# Fitting a helical minibinder to an ESX-1 secretion-associated protein

A tyrosine stands near one end of this binding site, offering a broad ring to lean against and a hydroxyl for hydrogen bonding. Beyond it runs a long, mostly nonpolar helical surface. The target is an ESX-1 secretion-associated protein from Micromonospora, and the binder has 92 residues in three helices.

Target sequence: MVSEFSMNTGKLGELASEMSGTAESLRSGVLPTIEYLRLPSGAAPAFDAGFSAAYDEMHETTTQAVSALAAALGEVAQGLGRVVQHYQTMEQRHGQSFDTALD

Starting binder: EEESESFSAAVAKLLELQEAAAEAVASGDSEEASELLKEIKKFLKTKVSKLSASFKKKFEEAFEESGGDPEELEELESLFRDFQKFFPKSLQ

In silico complex, binder last:
Amino acid sequence: MVSEFSMNTGKLGELASEMSGTAESLRSGVLPTIEYLRLPSGAAPAFDAGFSAAYDEMHETTTQAVSALAAALGEVAQGLGRVVQHYQTMEQRHGQSFDTALD
Amino acid sequence: EEESESFSAAVAKLLELQEAAAEAVASGDSEEASELLKEIKKFLKTKVSKLSASFKKKFEEAFEESGGDPEELEELESLFRDFQKFFPKSLQ
Repeated sequence: MVSEFSMNTGKLGELASEMSGTAESLRSGVLPTIEYLRLPSGAAPAFDAGFSAAYDEMHETTTQAVSALAAALGEVAQGLGRVVQHYQTMEQRHGQSFDTALD
Repeated sequence: EEESESFSAAVAKLLELQEAAAEAVASGDSEEASELLKEIKKFLKTKVSKLSASFKKKFEEAFEESGGDPEELEELESLFRDFQKFFPKSLQ
């Protein structure tokens, strides 16, 4: 009952889980922490207006970069999960002897 | 394993740099704030680009080893390409 599909599916499943967990950590842990680090809007202590604008731009860039990474990792993890599920379904049907007589 | 440790360390460093930059701006340390903002930009540009390429390469290898269809792999590459387009030009 050892097949190459089963071994390949196992590694792909592990990669999918790792990437999904990383995406969730970025989304639920890192992004809220970055949001906490934004400057207060309108509350102007005597910040140099040019510095505040430069910081806001970089803070927004950081947020967008991390959000994009989390989204990309999640999308790829779901695609990998669908591939793994497809192969496992095919293995399950062969194990139930619902074969078209290929063997 | 090594990639997971490197990724966690990169995230921790990014958050520390962001926090230090916010503190420098709040204290009016314009020279330190300017240097930290430059460092964050360089860090994002370097790490995001390298991580995206590394993940794409690992998926390509694992997918080919599993006997995957090259056309299916191109769809996954498109995801990574769209991800890079999301980044501001200043990080590219």

All structures and binding outcomes here are computed, and none has been measured. Each design is compared with the template, the best binder so far. Target residues are always introduced as such, and all others belong to the binder.

## The long nonpolar face

Design 1 is Q18S+A22K+F59H+F63S. Q18 hydrogen-bonds to target Y55 and T62, A22 meets target Y55, F59 covers target M19, V76 and L80, and F63 grazes target L12. Does this variant lose affinity?

Prediction: Yes, a great deal. No reliable pose emerges. Making nonpolar contacts polar while shortening a hydrogen-bonding side chain may weaken both ends of the interface.

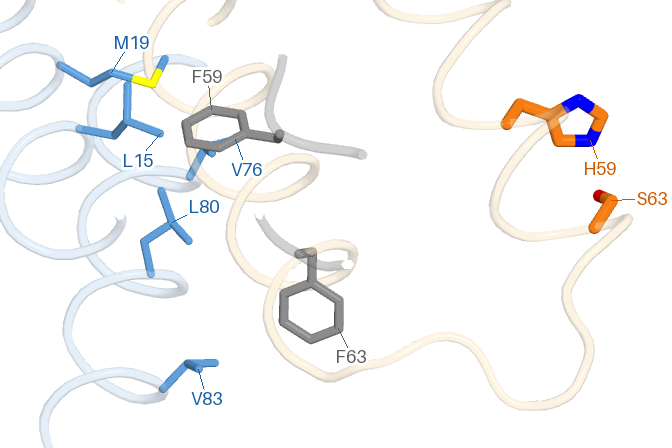
F59H+F63S laid onto the template's pose near target M19, V76 and L80, with old side chains gray, new ones orange and target residues blue. Only one of the repeated predictions is pictured each time, with dashes for its possible hydrogen bonds; only those that persist from model to model count as bonds in the text.

Design 2 is L15Y+L91I. L15 rests against target T33 and I34, and L91 against target T61. Is binding lower or higher afterward?

Prediction: Lower. The binder's placement is uncertain, though tyrosine may be too bulky or polar for the leucine's spot.

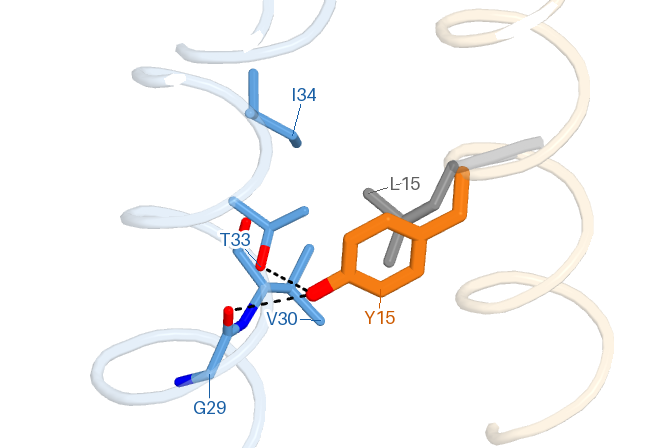
L15Y beside target V30, T33 and I34.

In design 3, the edits reach L14, which touches target T62, and F80, which touches target V76. E1 and V48 have no regular partners. What happens to binding with E1N+L14F+V48I+F80L?

Prediction: It gets much weaker, with no dependable pose. Both contact residues stay hydrophobic, which suggests that shape matters too.

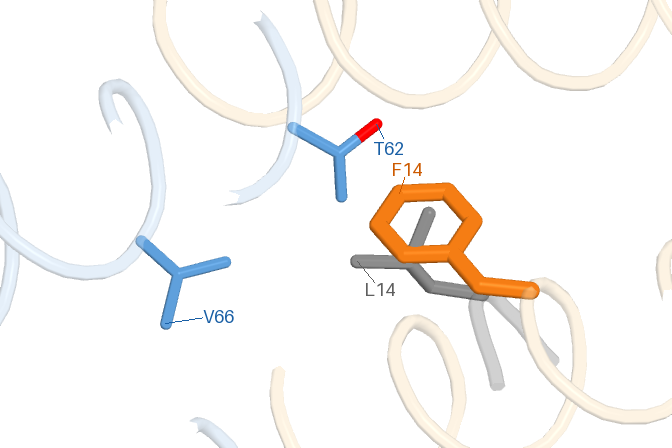
L14F laid onto the template's pose near target T62 and V66.

Design 4 is F7E+F80D. F7 lies among target T22, L26 and L69, and F80 against target V76. Gain, loss, or wash?

Prediction: A large loss. The binder cannot be placed reliably, plausibly because burying carboxylates against nonpolar side chains is costly.

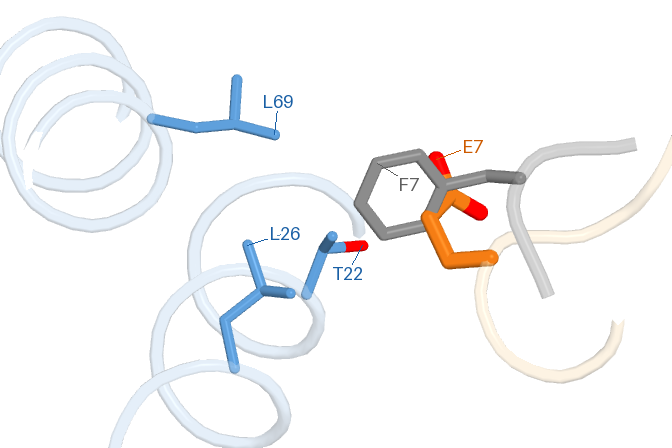
F7E laid onto the template's pose near target T22, L26 and L69.

## Around target Y55 and the neighboring loop

Design 5 is Q18N+A22V+A26E+K56Q. Q18 and A22 both meet target Y55, A26 touches target F47, and K56 has no consistent contact. Would this variant lose its grip?

Prediction: Yes, its grip would loosen. The pose is unresolved, but asparagine may be too short for glutamine's hydrogen bonds.

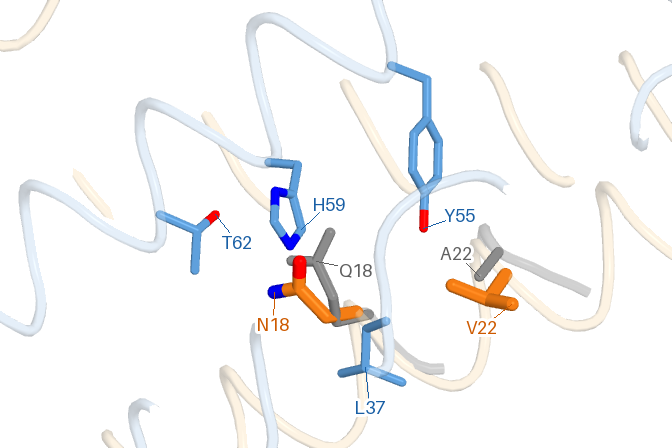
Q18N+A22V near target L37, Y55 and T62.

Design 6 is V25I+L37Y+F83M+F86W. V25 contacts target L39 and Y55, while L37 spans target A54, Y55 and M58. F83 meets target L69 and A72, and F86 brushes target A68. Does the variant lose affinity?

Prediction: Yes, affinity is lost. Larger side chains might crowd target Y55, though no trustworthy pose confirms this.

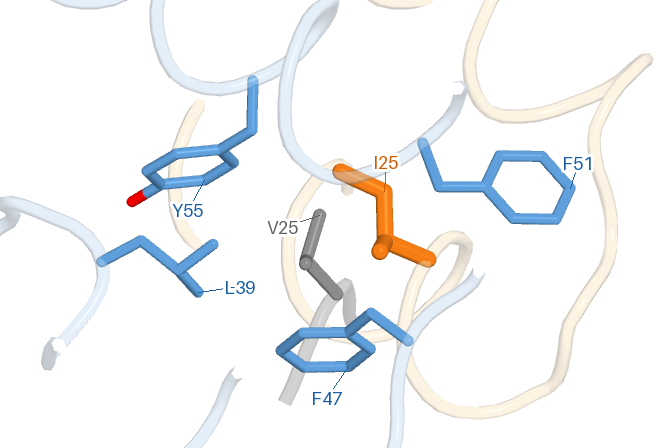
V25I among target L39, F47, F51 and Y55.

Design 7 is Q18V+E19P+F63M+F87W. Q18 and E19 lean on target L37, F63 grazes target L12, and F87 covers target A65 and A68. Is binding lower or higher?

Prediction: Lower, with no clear pose. Valine cannot make glutamine's side-chain hydrogen bonds, and proline may distort the first helix.

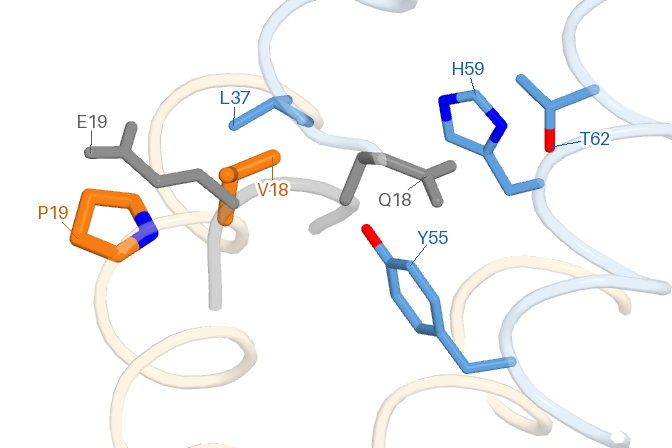
Q18V+E19P laid onto the template's pose near target L37, Y55 and T62.

Design 8 is E3V+A22R+S34N+L79P. E3 has no regular partner, A22 touches target Y55, and S34 and L79 only skim target F51 and V76, respectively. What happens to binding?

Prediction: It improves greatly, and this becomes the template. R22 keeps the tyrosine contact and hydrogen-bonds to the backbone of target L37 and R38. N34 settles against target F51, and P79 against target A72, E75 and V76. Longer reach at 22 and a closer fit at 79 may both help, despite proline's usual cost in a helix.

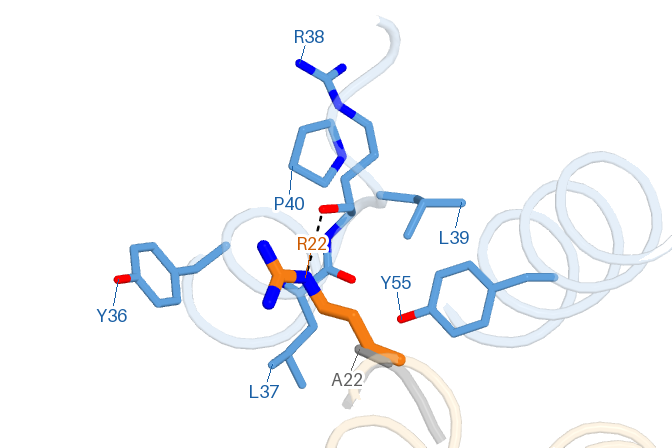
A22R near target L37, R38 and Y55.

Design 9 is R22F+F59L. R22 holds those backbone hydrogen bonds, and F59 now contacts target L15 and L80. Gain, loss, or wash?

Prediction: Gain, and both edits enter the template. F22 lies against target L37, L39 and Y55, L59 keeps its predecessor's partners, and L76 reaches target L80. Nonpolar burial may repay the lost hydrogen bonds, though neither edit is tested alone.

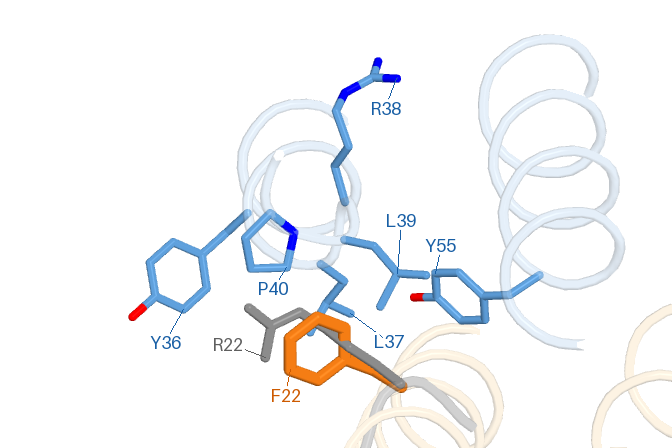
R22F near target L37, L39 and Y55.

Design 10 is A26F+E72R. A26 skims target F47, while E72 touches target V83 and hydrogen-bonds to target Y87. Would the variant lose its grip?

Prediction: No, its grip stays about the same, and the template is unchanged. F26 reaches target P40 and A43, but R72 loses the hydrogen bond, so gains and losses may cancel.

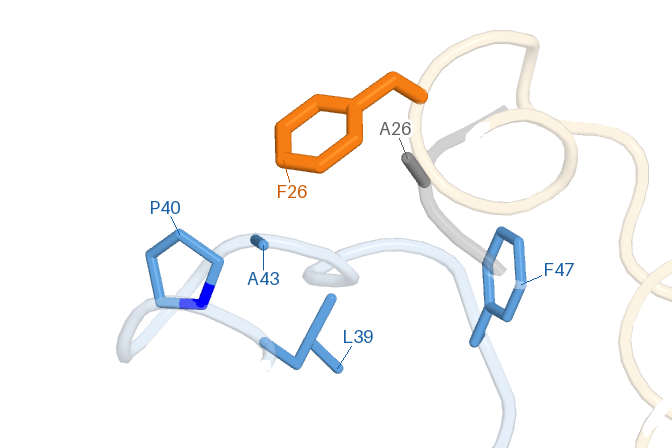
A26F beside target P40, A43 and F47.

## The central helices and their flanks

Design 11 is F7Y+K58V+F63K+F80R. F7 contacts target T22, L26, L69 and L73, and K58 forms a salt bridge with target E18. F63 meets target V83, and F80 covers target A72, L73 and V76. Does the variant lose affinity?

Prediction: Yes, severely. Y7 retains only target L69 and L73, the salt bridge disappears, and K63 and R80 make no lasting contact. Charged side chains probably suit these nonpolar patches poorly.

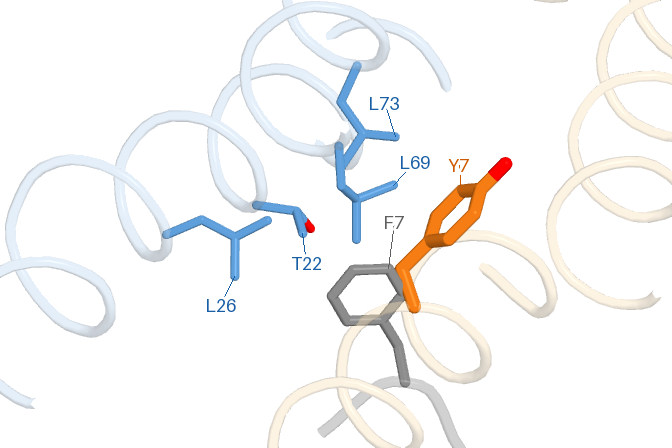
F7Y among target T22, L26, L69 and L73.

Design 12 is F22M+E72Q+L76H+F80L. F22 meets target L37, L39 and Y55, and E72 bonds to target Y87. L76 touches target G79 and L80, and F80 covers target A72, L73 and V76. Is binding lower or higher?

Prediction: Much lower. M22 contacts target L39 and P40, Q72 loses the hydrogen bond, H76 trades target L80 for target V83, and binder L80 keeps only target V76. The replacements may cover less surface than the phenylalanine rings.

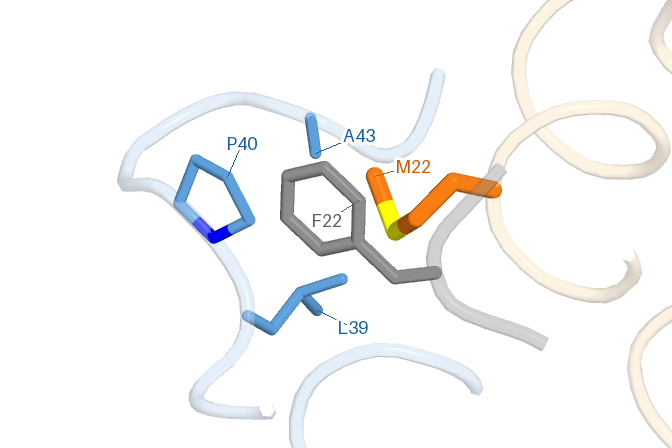
F22M near target L39, P40 and A43, with the template laid onto the new pose.

Design 13 is S8K+A21L+L44N+L91F. S8 has no regular partner, while A21, L44 and L91 touch target Y55, T62 and T61, respectively. What happens to binding?

Prediction: It improves, and this becomes the template. N44 hydrogen-bonds to target T62, L21 and F91 keep their partners, and K8 remains free. A polar side chain plausibly works here because threonine offers a hydroxyl, although the larger nonpolar residues may also contribute.

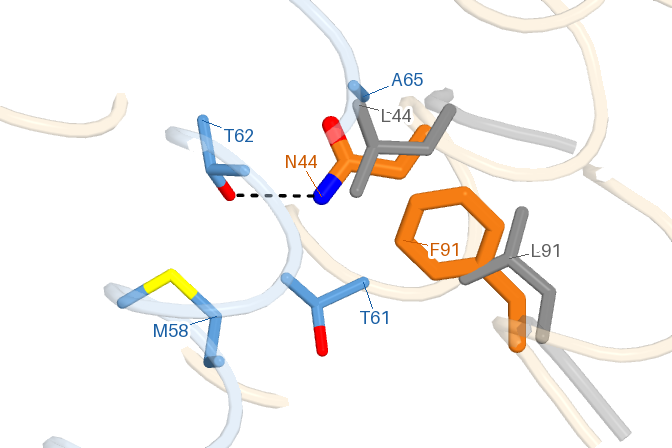
L44N+L91F near target M58, T61 and T62.

Design 14 is E19Q+L59I+G68P+F80Y. E19 and G68 graze target L37 and Y87, respectively. L59 contacts target L15 and L80, and F80 covers target A72, L73 and V76. Gain, loss, or wash?

Prediction: A large loss. I59 shifts to target M19, and Y80 only brushes target V76. The added hydroxyl may be hard to bury, and proline may strain the binder's loop.

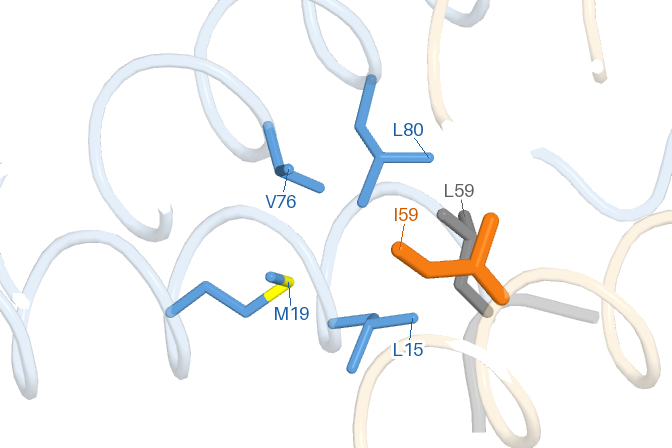
L59I among target L15, M19, V76 and L80.

Design 15 is L37F+A62V. L37 nestles among target F51, A54, Y55 and M58, and A62 skims target L12. Would the variant lose its grip?

Prediction: Yes, its grip would loosen. Yet F37 keeps the same partners, and V62 meets target K11, L12 and L15. With mixed changes elsewhere, the contacts do not explain the loss.

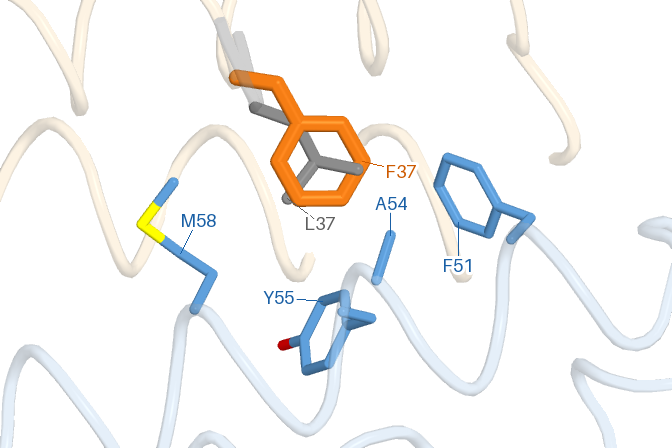
L37F against target F51, A54, Y55 and M58.

## The first helix along target V30 and T33

Design 16 is L15E+S52A. Binder L15 lies against target V30 and T33, and S52 grazes target L69. Does the variant lose affinity?

Prediction: Yes, a great deal. E15 keeps target T33 but loses the valine, while A52 still grazes the same leucine. A charge beside nonpolar surface seems the likelier cause.

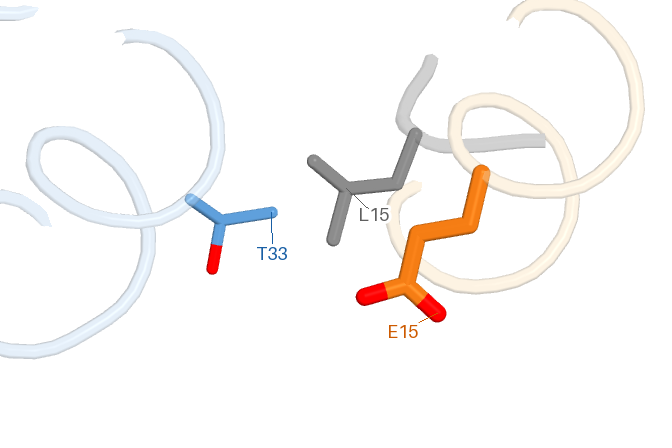
L15E beside target T33, with the template laid onto the new pose.

Design 17 is E1S+F7I+L15E+Q18H. E1 brushes target E18, F7 meets target T22 and L69, L15 touches target V30 and T33, and Q18 rests on target M58. Is binding lower or higher?

Prediction: Lower. I7 loses target L69, and E15 again loses target V30. S1 hydrogen-bonds to target E18 and H18 adds target L37 and H59, which may soften the damage.

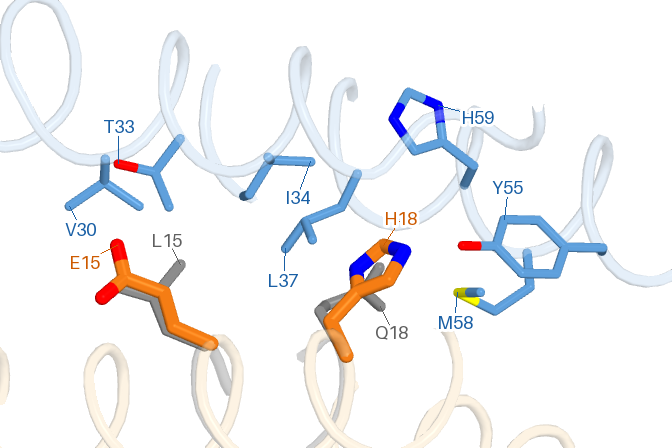
Q18H+L15E near target V30, T33, L37, M58 and H59.

## Along the third helix

Design 18 is E2N+L14I+N44Q+F83L. E2 sits near the like-charged target E18, L14 contacts target I34 and T62, N44 bonds to target T62, and F83 covers target A68 and L69. What happens to binding?

Prediction: It gets much weaker. Q44 keeps the hydrogen bond and L83 adds target A72, but N2 disengages and I14 merely skims target T62. Isoleucine's branching near the backbone may fit poorly there.

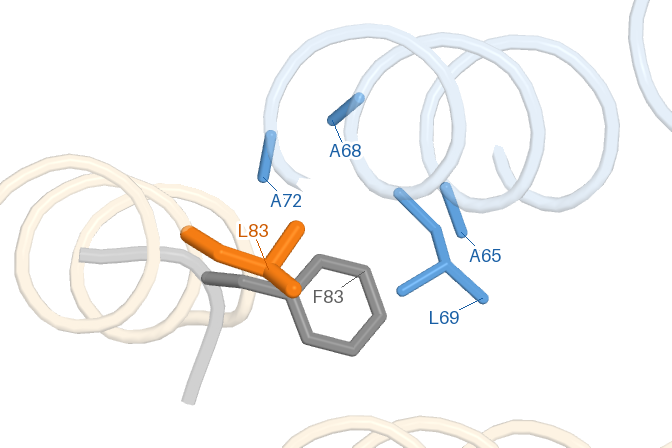
F83L near target A68, L69 and A72.

Design 19 is E72D+F87N. E72 touches target V83, and F87 touches target A65. Gain, loss, or wash?

Prediction: Wash, so the template stays. D72 hydrogen-bonds to target Y87, while N87 hardly reaches target A65. The effects may offset each other, or both positions may be tolerant.

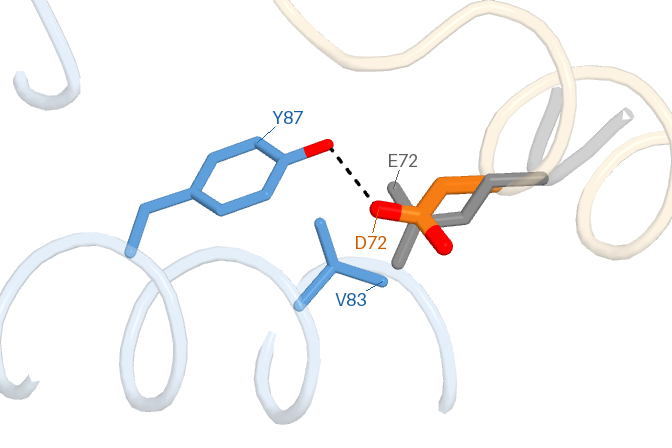
E72D beside target V83 and Y87.

## The whole interface

Design 13 is the overall best, predicted to bind far better than the starting binder. It carries E3V+S8K+A21L+A22F+S34N+L44N+F59L+L79P+L91F.

Final binder: EEVSESFKAAVAKLLELQEALFEAVASGDSEEANELLKEIKKFNKTKVSKLSASFKKKLEEAFEESGGDPEELEELESPFRDFQKFFPKSFQ

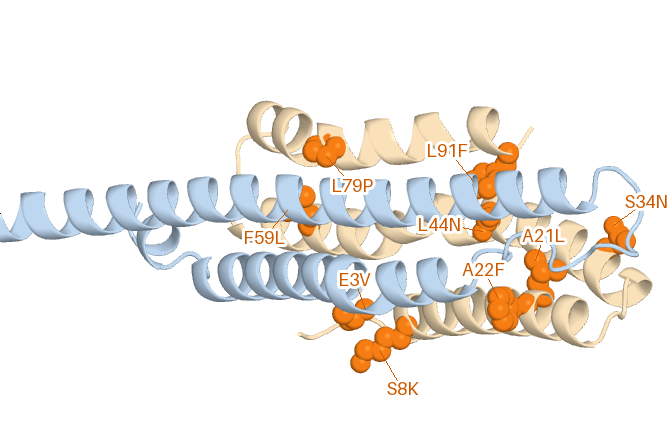
The final complex, with the target pale blue, the binder pale orange and side chains that differ from the start as orange spheres.

Because every design combines edits, the preferences of single positions are inferences. The predictions favor a long, closely fitted hydrophobic face. At its center are F80 against target A72, L73 and V76, and F7 against target T22 and L69, with F55 and F83 alongside. Every design that replaces F80 is predicted to be much weaker, even with leucine or tyrosine. Leucine is favored at binder positions 14 and 15, facing target V30, T33 and I34, and at 37, facing target Y55 and M58.

Around target Y55 and its neighboring loop, the predictions favor larger nonpolar residues such as L21 and F22. Compact P79, L59 and F91 also belong to the favored combination. Polar side chains appear to fit where a partner awaits, as N44 does with target T62 and K58 with target E18, and positions 26, 72 and 87 show some tolerance.

The predictions argue against charges at binder positions 7, 15 and 80, and against larger rings at 14, 15 and 37. They also discourage treating hydrophobic residues as interchangeable, since this surface appears to select for shape as well as nonpolar character.